The binder covered a strongly acidic face of its target, a DUF7417 domain-containing protein, where an aspartate-rich helix lay beside a partly hydrophobic stretch near the C-terminus. Every structure and outcome described here was computed, and none was measured.

Target sequence: MSRMGELVIDMISYESGELDSDDAMDLFATLIKSGMAWTLQGDYGRTARALIDRGLIDEDGDITPLVLEVDWL

Starting minibinder, 89 residues: SVTKEDIEEEIEEIKEEAEEIEKNSKNPELREIAKKVLKRLKEFKQELKDIVDEYDEEGEELKEDFSKLFNKIRRVGRRFKRLKKQAAQ

Computed backbone of the complex, before any changes:
């Protein structure tokens, strides 16, 4: 399975509500790092922005230590 | 089903790793992450005590609370692993 194929599968699972919170975190970290979060459908951009604004993921797509203290998504 | 002992074992596993990093790592970012993990584990130990104290006997509600707590602890373990990878880059 290619890296793009894995990404697409995770996106499908996210959109169906079947992706757990850790996999969703990894998905959005990847989307932010690649810049795709801002070019996909608007829910991705809004969610990515919310994660950054909450301080759970930074602008470079790295998770922050705050993820240890909260349940997200 | 998840038992008290399963929860205690998971806490100890993560605790040992975090204590090793706090004691031995030369990376101050990793040491701070480990301190936060240890603080969170103390909160989980208290939550376990509160769950055990709330119920006089085993039942579906106790099992559900154990399962929920276990899942939270494992999530912290996975996030700790990811934070360690990021700090090592």
């Amino acid at each position: 399975m290619s890296r793009m194929g894995e990404l697409v599968i995770d996106m499908i699972s996210y959109e169906s509500g079947e992706l757990d919170s850790d996999d969703a975190m990894d998905l959005f970290a990847t989307l932010i790092k690649s810049g795709m979060a801002w070019t996909l459908q608007g829910d991705y951009g809004r969610t990515a922005r919310a994660l950054i604004d909450r301080g759970l993921i930074d602008e470079d797509g790295d998770i922050t230590p705050l993820v240890l203290e909260v349940d997200w998504l | 089903s998840v038992t008290k002992e399963d929860i205690e074992e998971e806490i100890e596993e993560i605790k040992e790793e975090a204590e090793e990093i706090e004691k031995n790592s030369k990376n101050p970012e990793l040491r701070e992450i480990a301190k936060k993990v240890l603080k969170r584990l103390k909160e989980f130990k208290q939550e376990l005590k509160d769950i055990v104290d709330e119920y006089d006997e085993e039942g579906e509600e106790l099992k559900e609370d154990f399962s929920k707590l276990f899942n939270k602890i494992r999530r912290v373990g996975r996030r700790f692993k990811r934070l360690k990878k990021q700090a090592a880059q």

From the binder's second helix, K36, V37 and R40 met target P65, L68 and E69. On the third helix, R75, R78, R79 and R82 formed salt bridges among target D22, D26 and D71, while L83 and Q86 lay along the target stretch from D62 to L68. Each design was built on the best one so far, called the working design, and compared with it. Residues below belong to the binder unless marked as the target's.

Design 1 carried K39R and R82L, and its evaluation suggested far poorer binding. L82 still rested on target I63 but could not keep the arginine's salt bridge to target D26. R39 only grazed target E69, which probably did little to compensate.

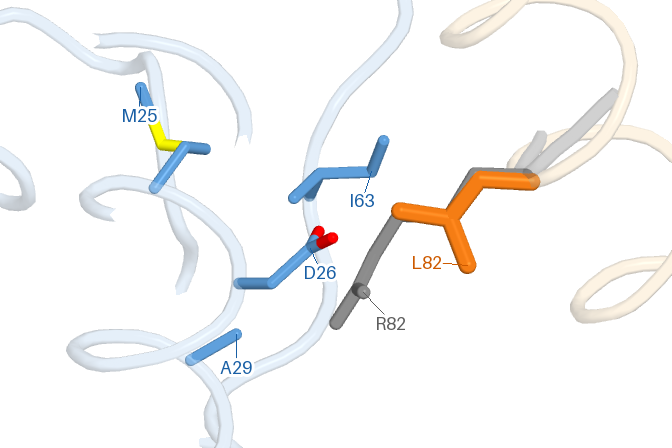
R82L beside target M25, D26, A29 and I63, with the old side chain gray, the new one orange and target residues blue, as in all the close-ups. Dashes in these pictures mark polar contacts in a single prediction; only those that persist from model to model count as bonds in the text.

Design 2 combined R40N, F80Y and Q86R, and the result was predicted to be a much looser binder than the working design. R40 and Q86 had hydrogen-bonded to the target backbone at L68 and I63, respectively, while F80 had only brushed target L68. The variant could not be placed reliably, so loss of those bonds was only a possible cause.

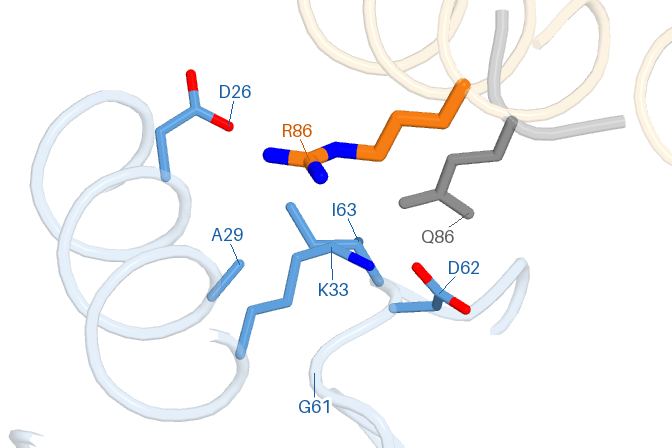
Q86R with target D26, A29, K33, G61, D62 and I63.

The bottom line on R79Y and R82Y, in design 3, was essentially unchanged predicted binding. The arginines' salt bridges to target D22 and D26 disappeared, but Y79 hydrogen-bonded to target D26 and the backbone of target D22, and lay against target I63, V67 and W72. Y82 bonded to the backbone of target I63. Rings bearing a hydroxyl apparently made up for the lost charges, but the pair was not carried forward.

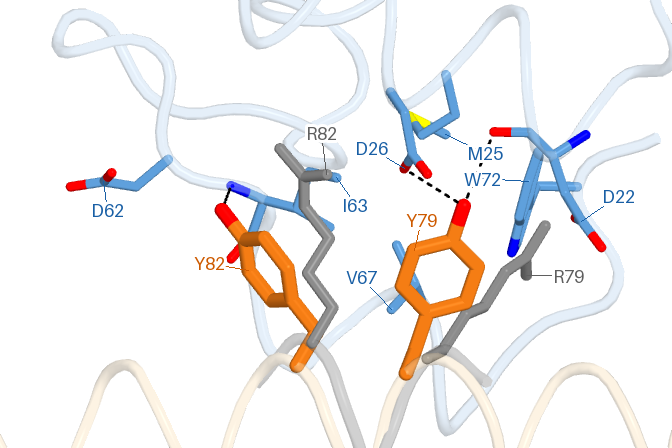
R79Y and R82Y among target D22, D26, I63, V67 and W72.

The verdict on design 4, R40F with Q86H, was sharply reduced binding in the prediction. No dependable complex emerged to explain it, although phenylalanine could not have donated the hydrogen bond that R40 gave to the backbone of target L68.

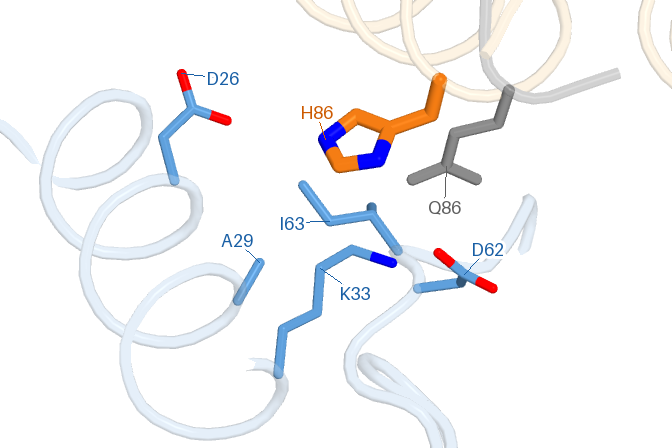
Q86H near target D26, A29, K33, D62 and I63.

In design 5, the computed consequence of R78A, F80L and L83N was greatly weakened binding. The binder moved to a different pose, with A78 against target L68 and the former salt bridge to target D22 gone. Neither L80 nor N83 held a steady contact. Polar asparagine was probably a poor match for the patch around target I63, P65 and L68 that L83 had covered.

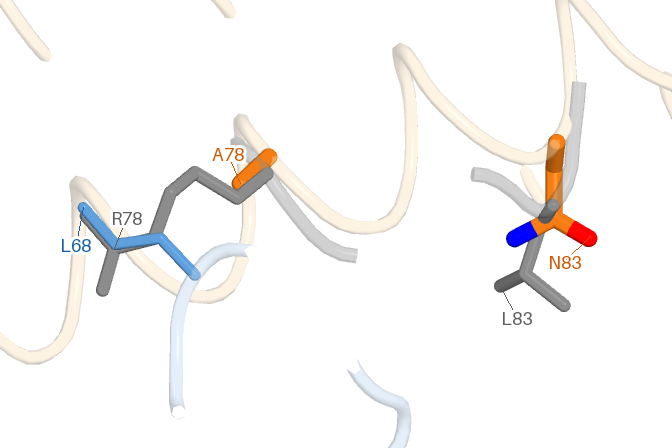
L83N and R78A with target L68, the old binder laid onto the new pose.

Evaluating R40W, R78Y and Q86S in design 6 suggested much poorer binding. The replaced residues had supplied bonds to the target backbone and a salt bridge to target D22. With the variant's placement uncertain, the decline could not be traced to any one of them.

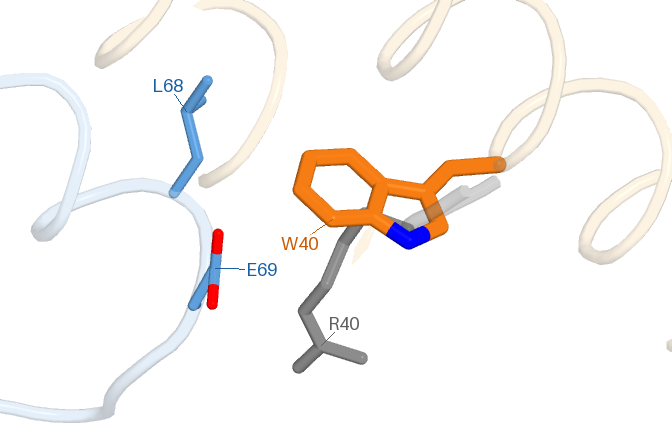
R40W beside target L68 and E69.

Design 7 paired R40N with Q86E and was modelled as a far looser binder. Its contacts could not be established. Asparagine may have been too short to reach the backbone of target L68, and glutamate would have brought a negative charge close to target D62.

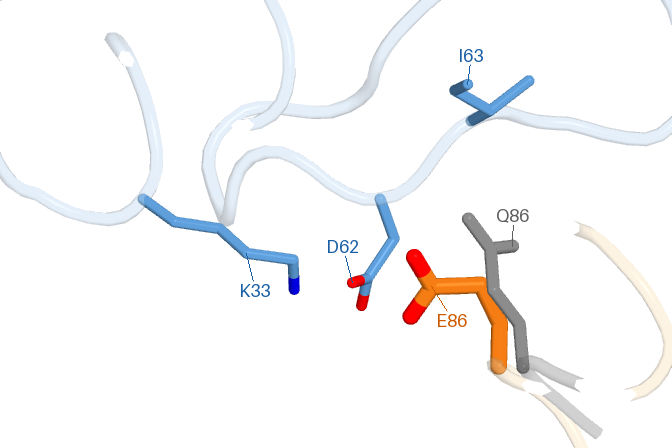
Q86E with target K33, D62 and I63.

For V37I, R78M and R82A in design 8, the bottom line was much poorer expected binding. V37 had rested on target L68, and the arginines had paired with target D22 and D26. No trustworthy pose was found, plausibly because positive charge had been stripped from opposite the acidic helix.

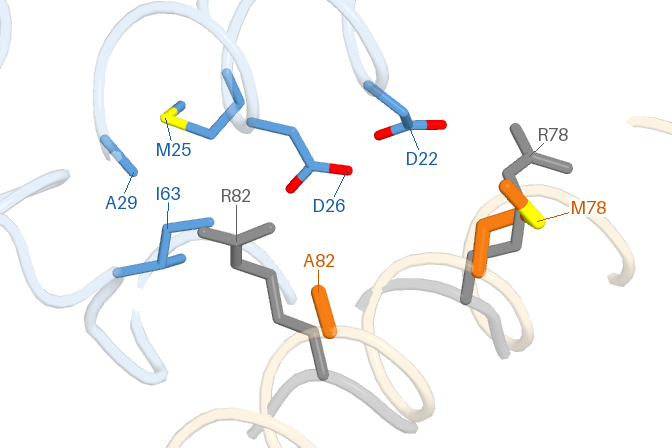
R82A and R78M near target D22, M25, D26, A29 and I63.

The verdict on R40D, R79L and F80R in design 9 was greatly reduced predicted binding. R79 had tied target D22 to the target backbone at V67 and V70 through polar contacts unavailable to leucine, and D40 added an acid facing an acidic surface. These remained chemical inferences, since the binder found no convincing position.

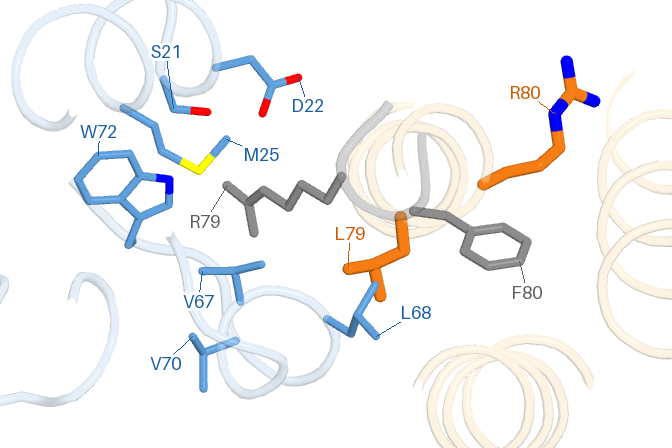
R79L and F80R, laid onto the earlier design's pose, with target D22, M25, V67, L68, V70 and W72.

Design 10 introduced R40E and R79L, with severely weakened binding as the modelled consequence. E40 only skimmed target L68 and E69, without the old backbone bond. L79 lay against target V67 and L68 but lacked the arginine's polar contacts. R75 took over the bonds to the target backbone at V67 and V70 while losing its salt bridge to target D71, an exchange that apparently fell short.

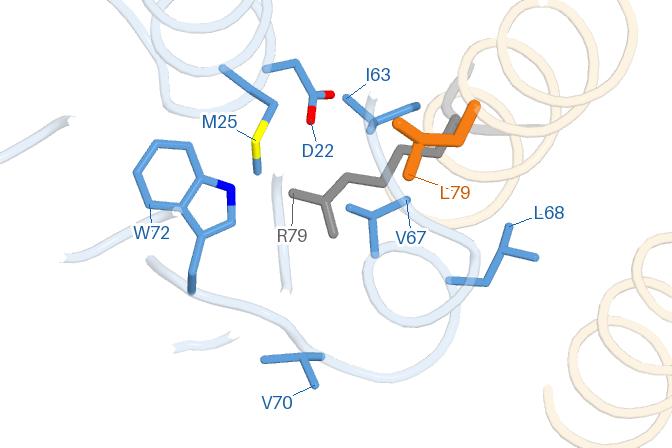
R79L among target D22, M25, I63, V67, L68, V70 and W72.

Assessment of K36I, L62F and R78K in design 11 suggested better binding. I36 gave up the lysine's salt bridge to target E69 and settled against target L68 and E69. Where R78 had paired with target D22, K78 leaned on that residue and bridged to target D20 and D23. F62 made no lasting contact with the target. Hydrophobic cover for target L68 and wider use of the acidic cluster were both plausible benefits, though neither was isolated. All three mutations entered the working design.

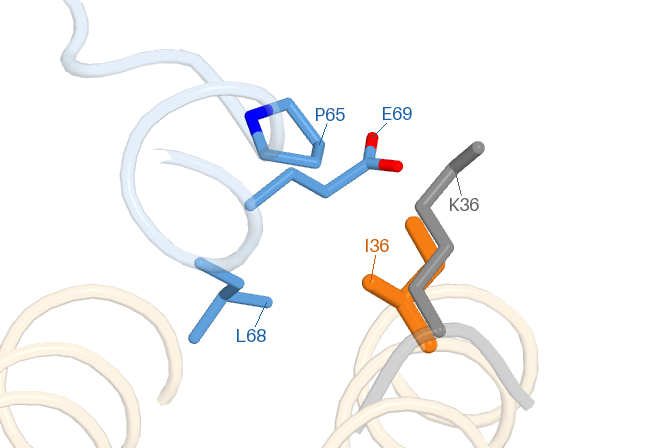
K36I beside target P65, L68 and E69.

Design 12 tested K39R, R82N and L83M, giving a binder predicted to be looser than the new working design. R39 gained a salt bridge to target E69, and position 82 only grazed target D26 before and after. However, M83 kept only target L68 from the leucine's patch, losing target I63 and V67, and R79 let go of the target backbone at V67 and V70. Those losses seemed to outweigh the added charge pair.

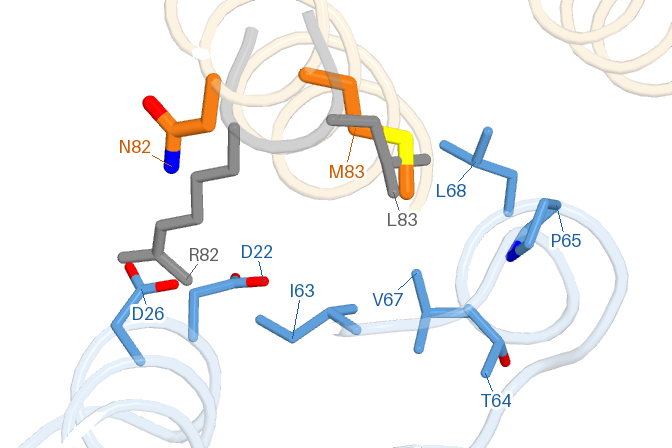
L83M and R82N with target D22, D26, I63, P65, V67 and L68.

The bottom line on design 13, with I33L, V76M and R79F, was far poorer computed binding. L33 and M76 made firmer contact with target P65 and L68, respectively, and F79 spread across target D22, M25, I63, V67 and W72. Yet the salt bridge and backbone bonds of R79 were gone, as was the bond from R40 to target L68. Extra packing appeared to be no substitute for polar anchoring.

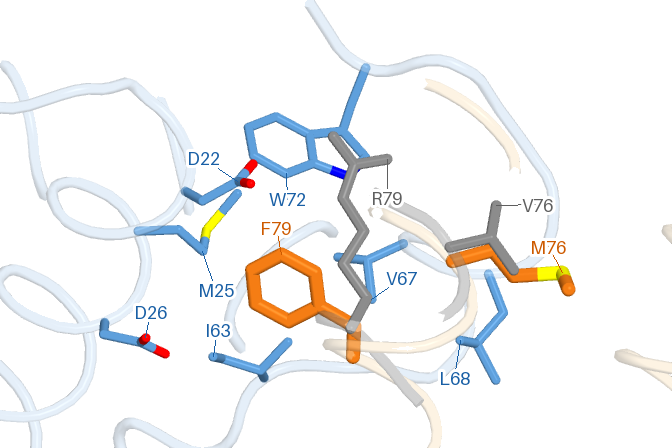
R79F and V76M among target D22, M25, I63, V67, L68 and W72.

On L83N and Q86F in design 14, the verdict was a steep fall in predicted binding. N83 hardly reached target L68, and F86 lost the glutamine's hold on target D62 and I63, including its backbone bond. R79 also lost its backbone bonds, suggesting that the disturbance spread along the helix.

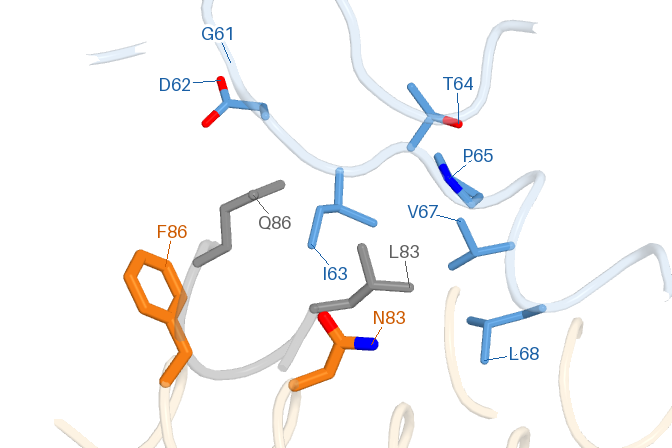
L83N and Q86F along target G61 to P65, V67 and L68.

The expected consequence of I36K and L83F in design 15 was much weaker binding. The restored K36 regained its salt bridge to target E69, and F83 added target T64 and P65 to the leucine's contacts, so the local picture did not explain the result. The larger ring may have displaced its neighbours, since R40 and R79 lost bonds to the target backbone at L68 and V67, and K78 lost target D20.

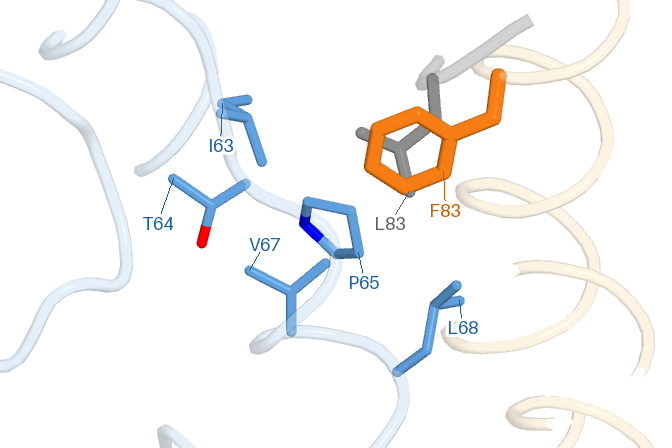
L83F with target I63, T64, P65, V67 and L68.

Design 16 carried K78N and Q86L, and the calculation suggested far poorer binding. Neutral N78 hydrogen-bonded to target D22 in place of the salt bridges to target D20 and D23. L86 still touched target D62, but its side chain could not bond to the backbone of target I63. Either loss could have mattered.

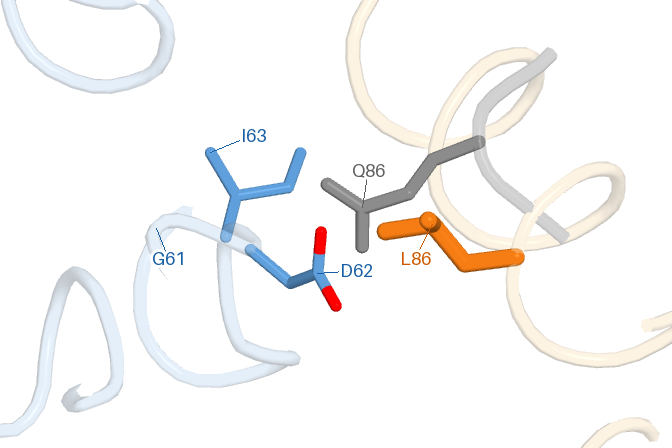
Q86L beside target G61, D62 and I63.

R40I, F80Y and L83Y were examined in design 17, which was predicted to bind much more loosely. R40 had engaged target L68, E69 and D71, and L83 had fitted against target I63, V67 and L68. Lost polar contacts and crowding by tyrosine were possible causes, but the complex was too uncertain to confirm either.

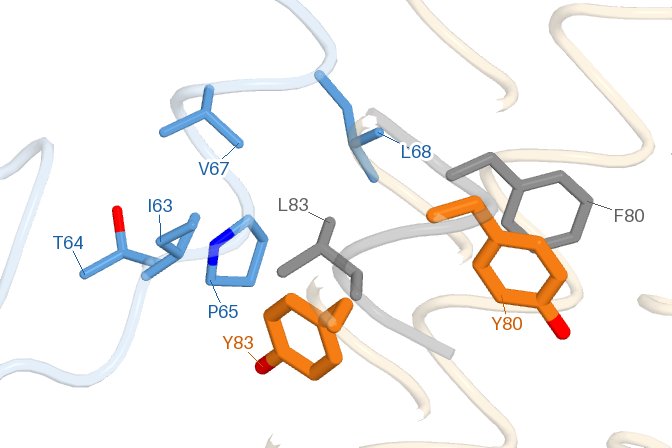
L83Y and F80Y near target I63, T64, P65, V67 and L68.

For design 18, R79L with Q86K, the bottom line was far poorer modelled binding. L79 retained only its contact with target V67, and K86 touched target D62 without forming a salt bridge. Both positions thus surrendered their bonds to the target backbone, a likely cost alongside the lost pairing with target D22.

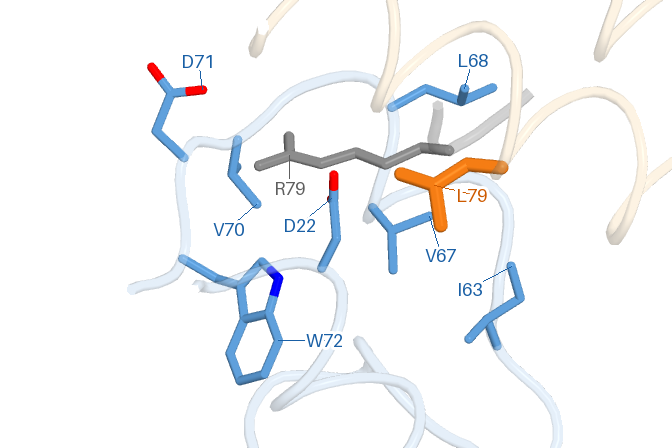
R79L with target D22, I63, V67, L68, V70, D71 and W72.

The verdict on I33F and R75H in design 19 was improved predicted binding. F33 rested on target P65, which I33 had only brushed, and aromatic rings generally sit well against proline. H75 hydrogen-bonded to target D22, where R75 had made only glancing contact, and K72 gained a salt bridge to target D71. The two mutations could not be credited separately, and both were kept.

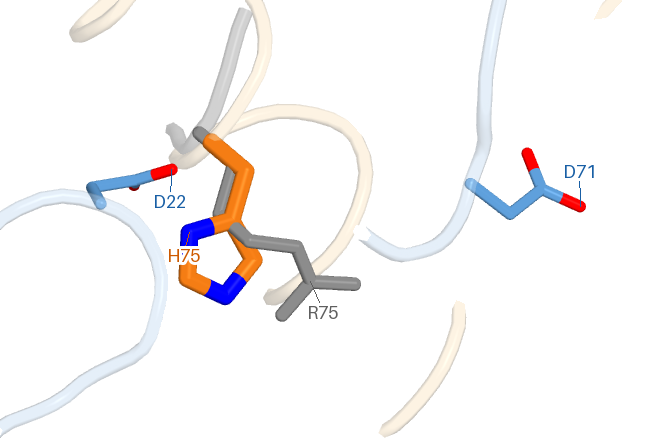
R75H beside target D22 and D71.

Design 19 was the best overall, carrying I33F, K36I, L62F, R75H and R78K. It was predicted to bind far better than the starting design, and its interface was modelled with confidence.

Final sequence: SVTKEDIEEEIEEIKEEAEEIEKNSKNPELREFAKIVLKRLKEFKQELKDIVDEYDEEGEEFKEDFSKLFNKIRHVGKRFKRLKKQAAQ

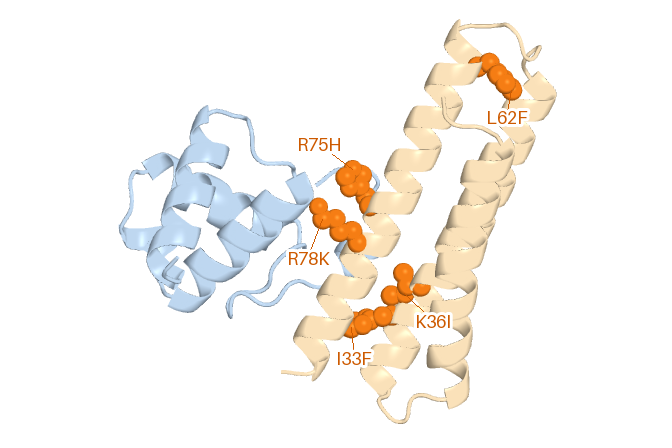
The whole final complex, with the target pale blue, the binder pale orange and side chains that differ from the start as orange spheres.

Because mutations always came in groups, the preferences at single positions remained inferences. The predictions favored a hydrophobic centre, with L83 on target I63, P65, V67 and L68, flanked by F33 on target P65 and by I36 and V37 on target L68. Around it they favored positive or hydrogen-bonding side chains facing the acids: K78 at target D20 and D23, H75 and R79 at target D22, R82 at target D26, and R40 and K72 at target D71. They also favored long donors at binder positions 40, 79 and 86 that could reach the target backbone.

The predictions disfavored every design that replaced R40, L83 or Q86, removed the positive charge at position 78, or put a purely hydrophobic residue at 79 or 82. Tyrosines at 79 and 82 together were tolerated, probably because they still formed hydrogen bonds. Added packing was favored on the second helix, in designs that left the backbone anchors in place.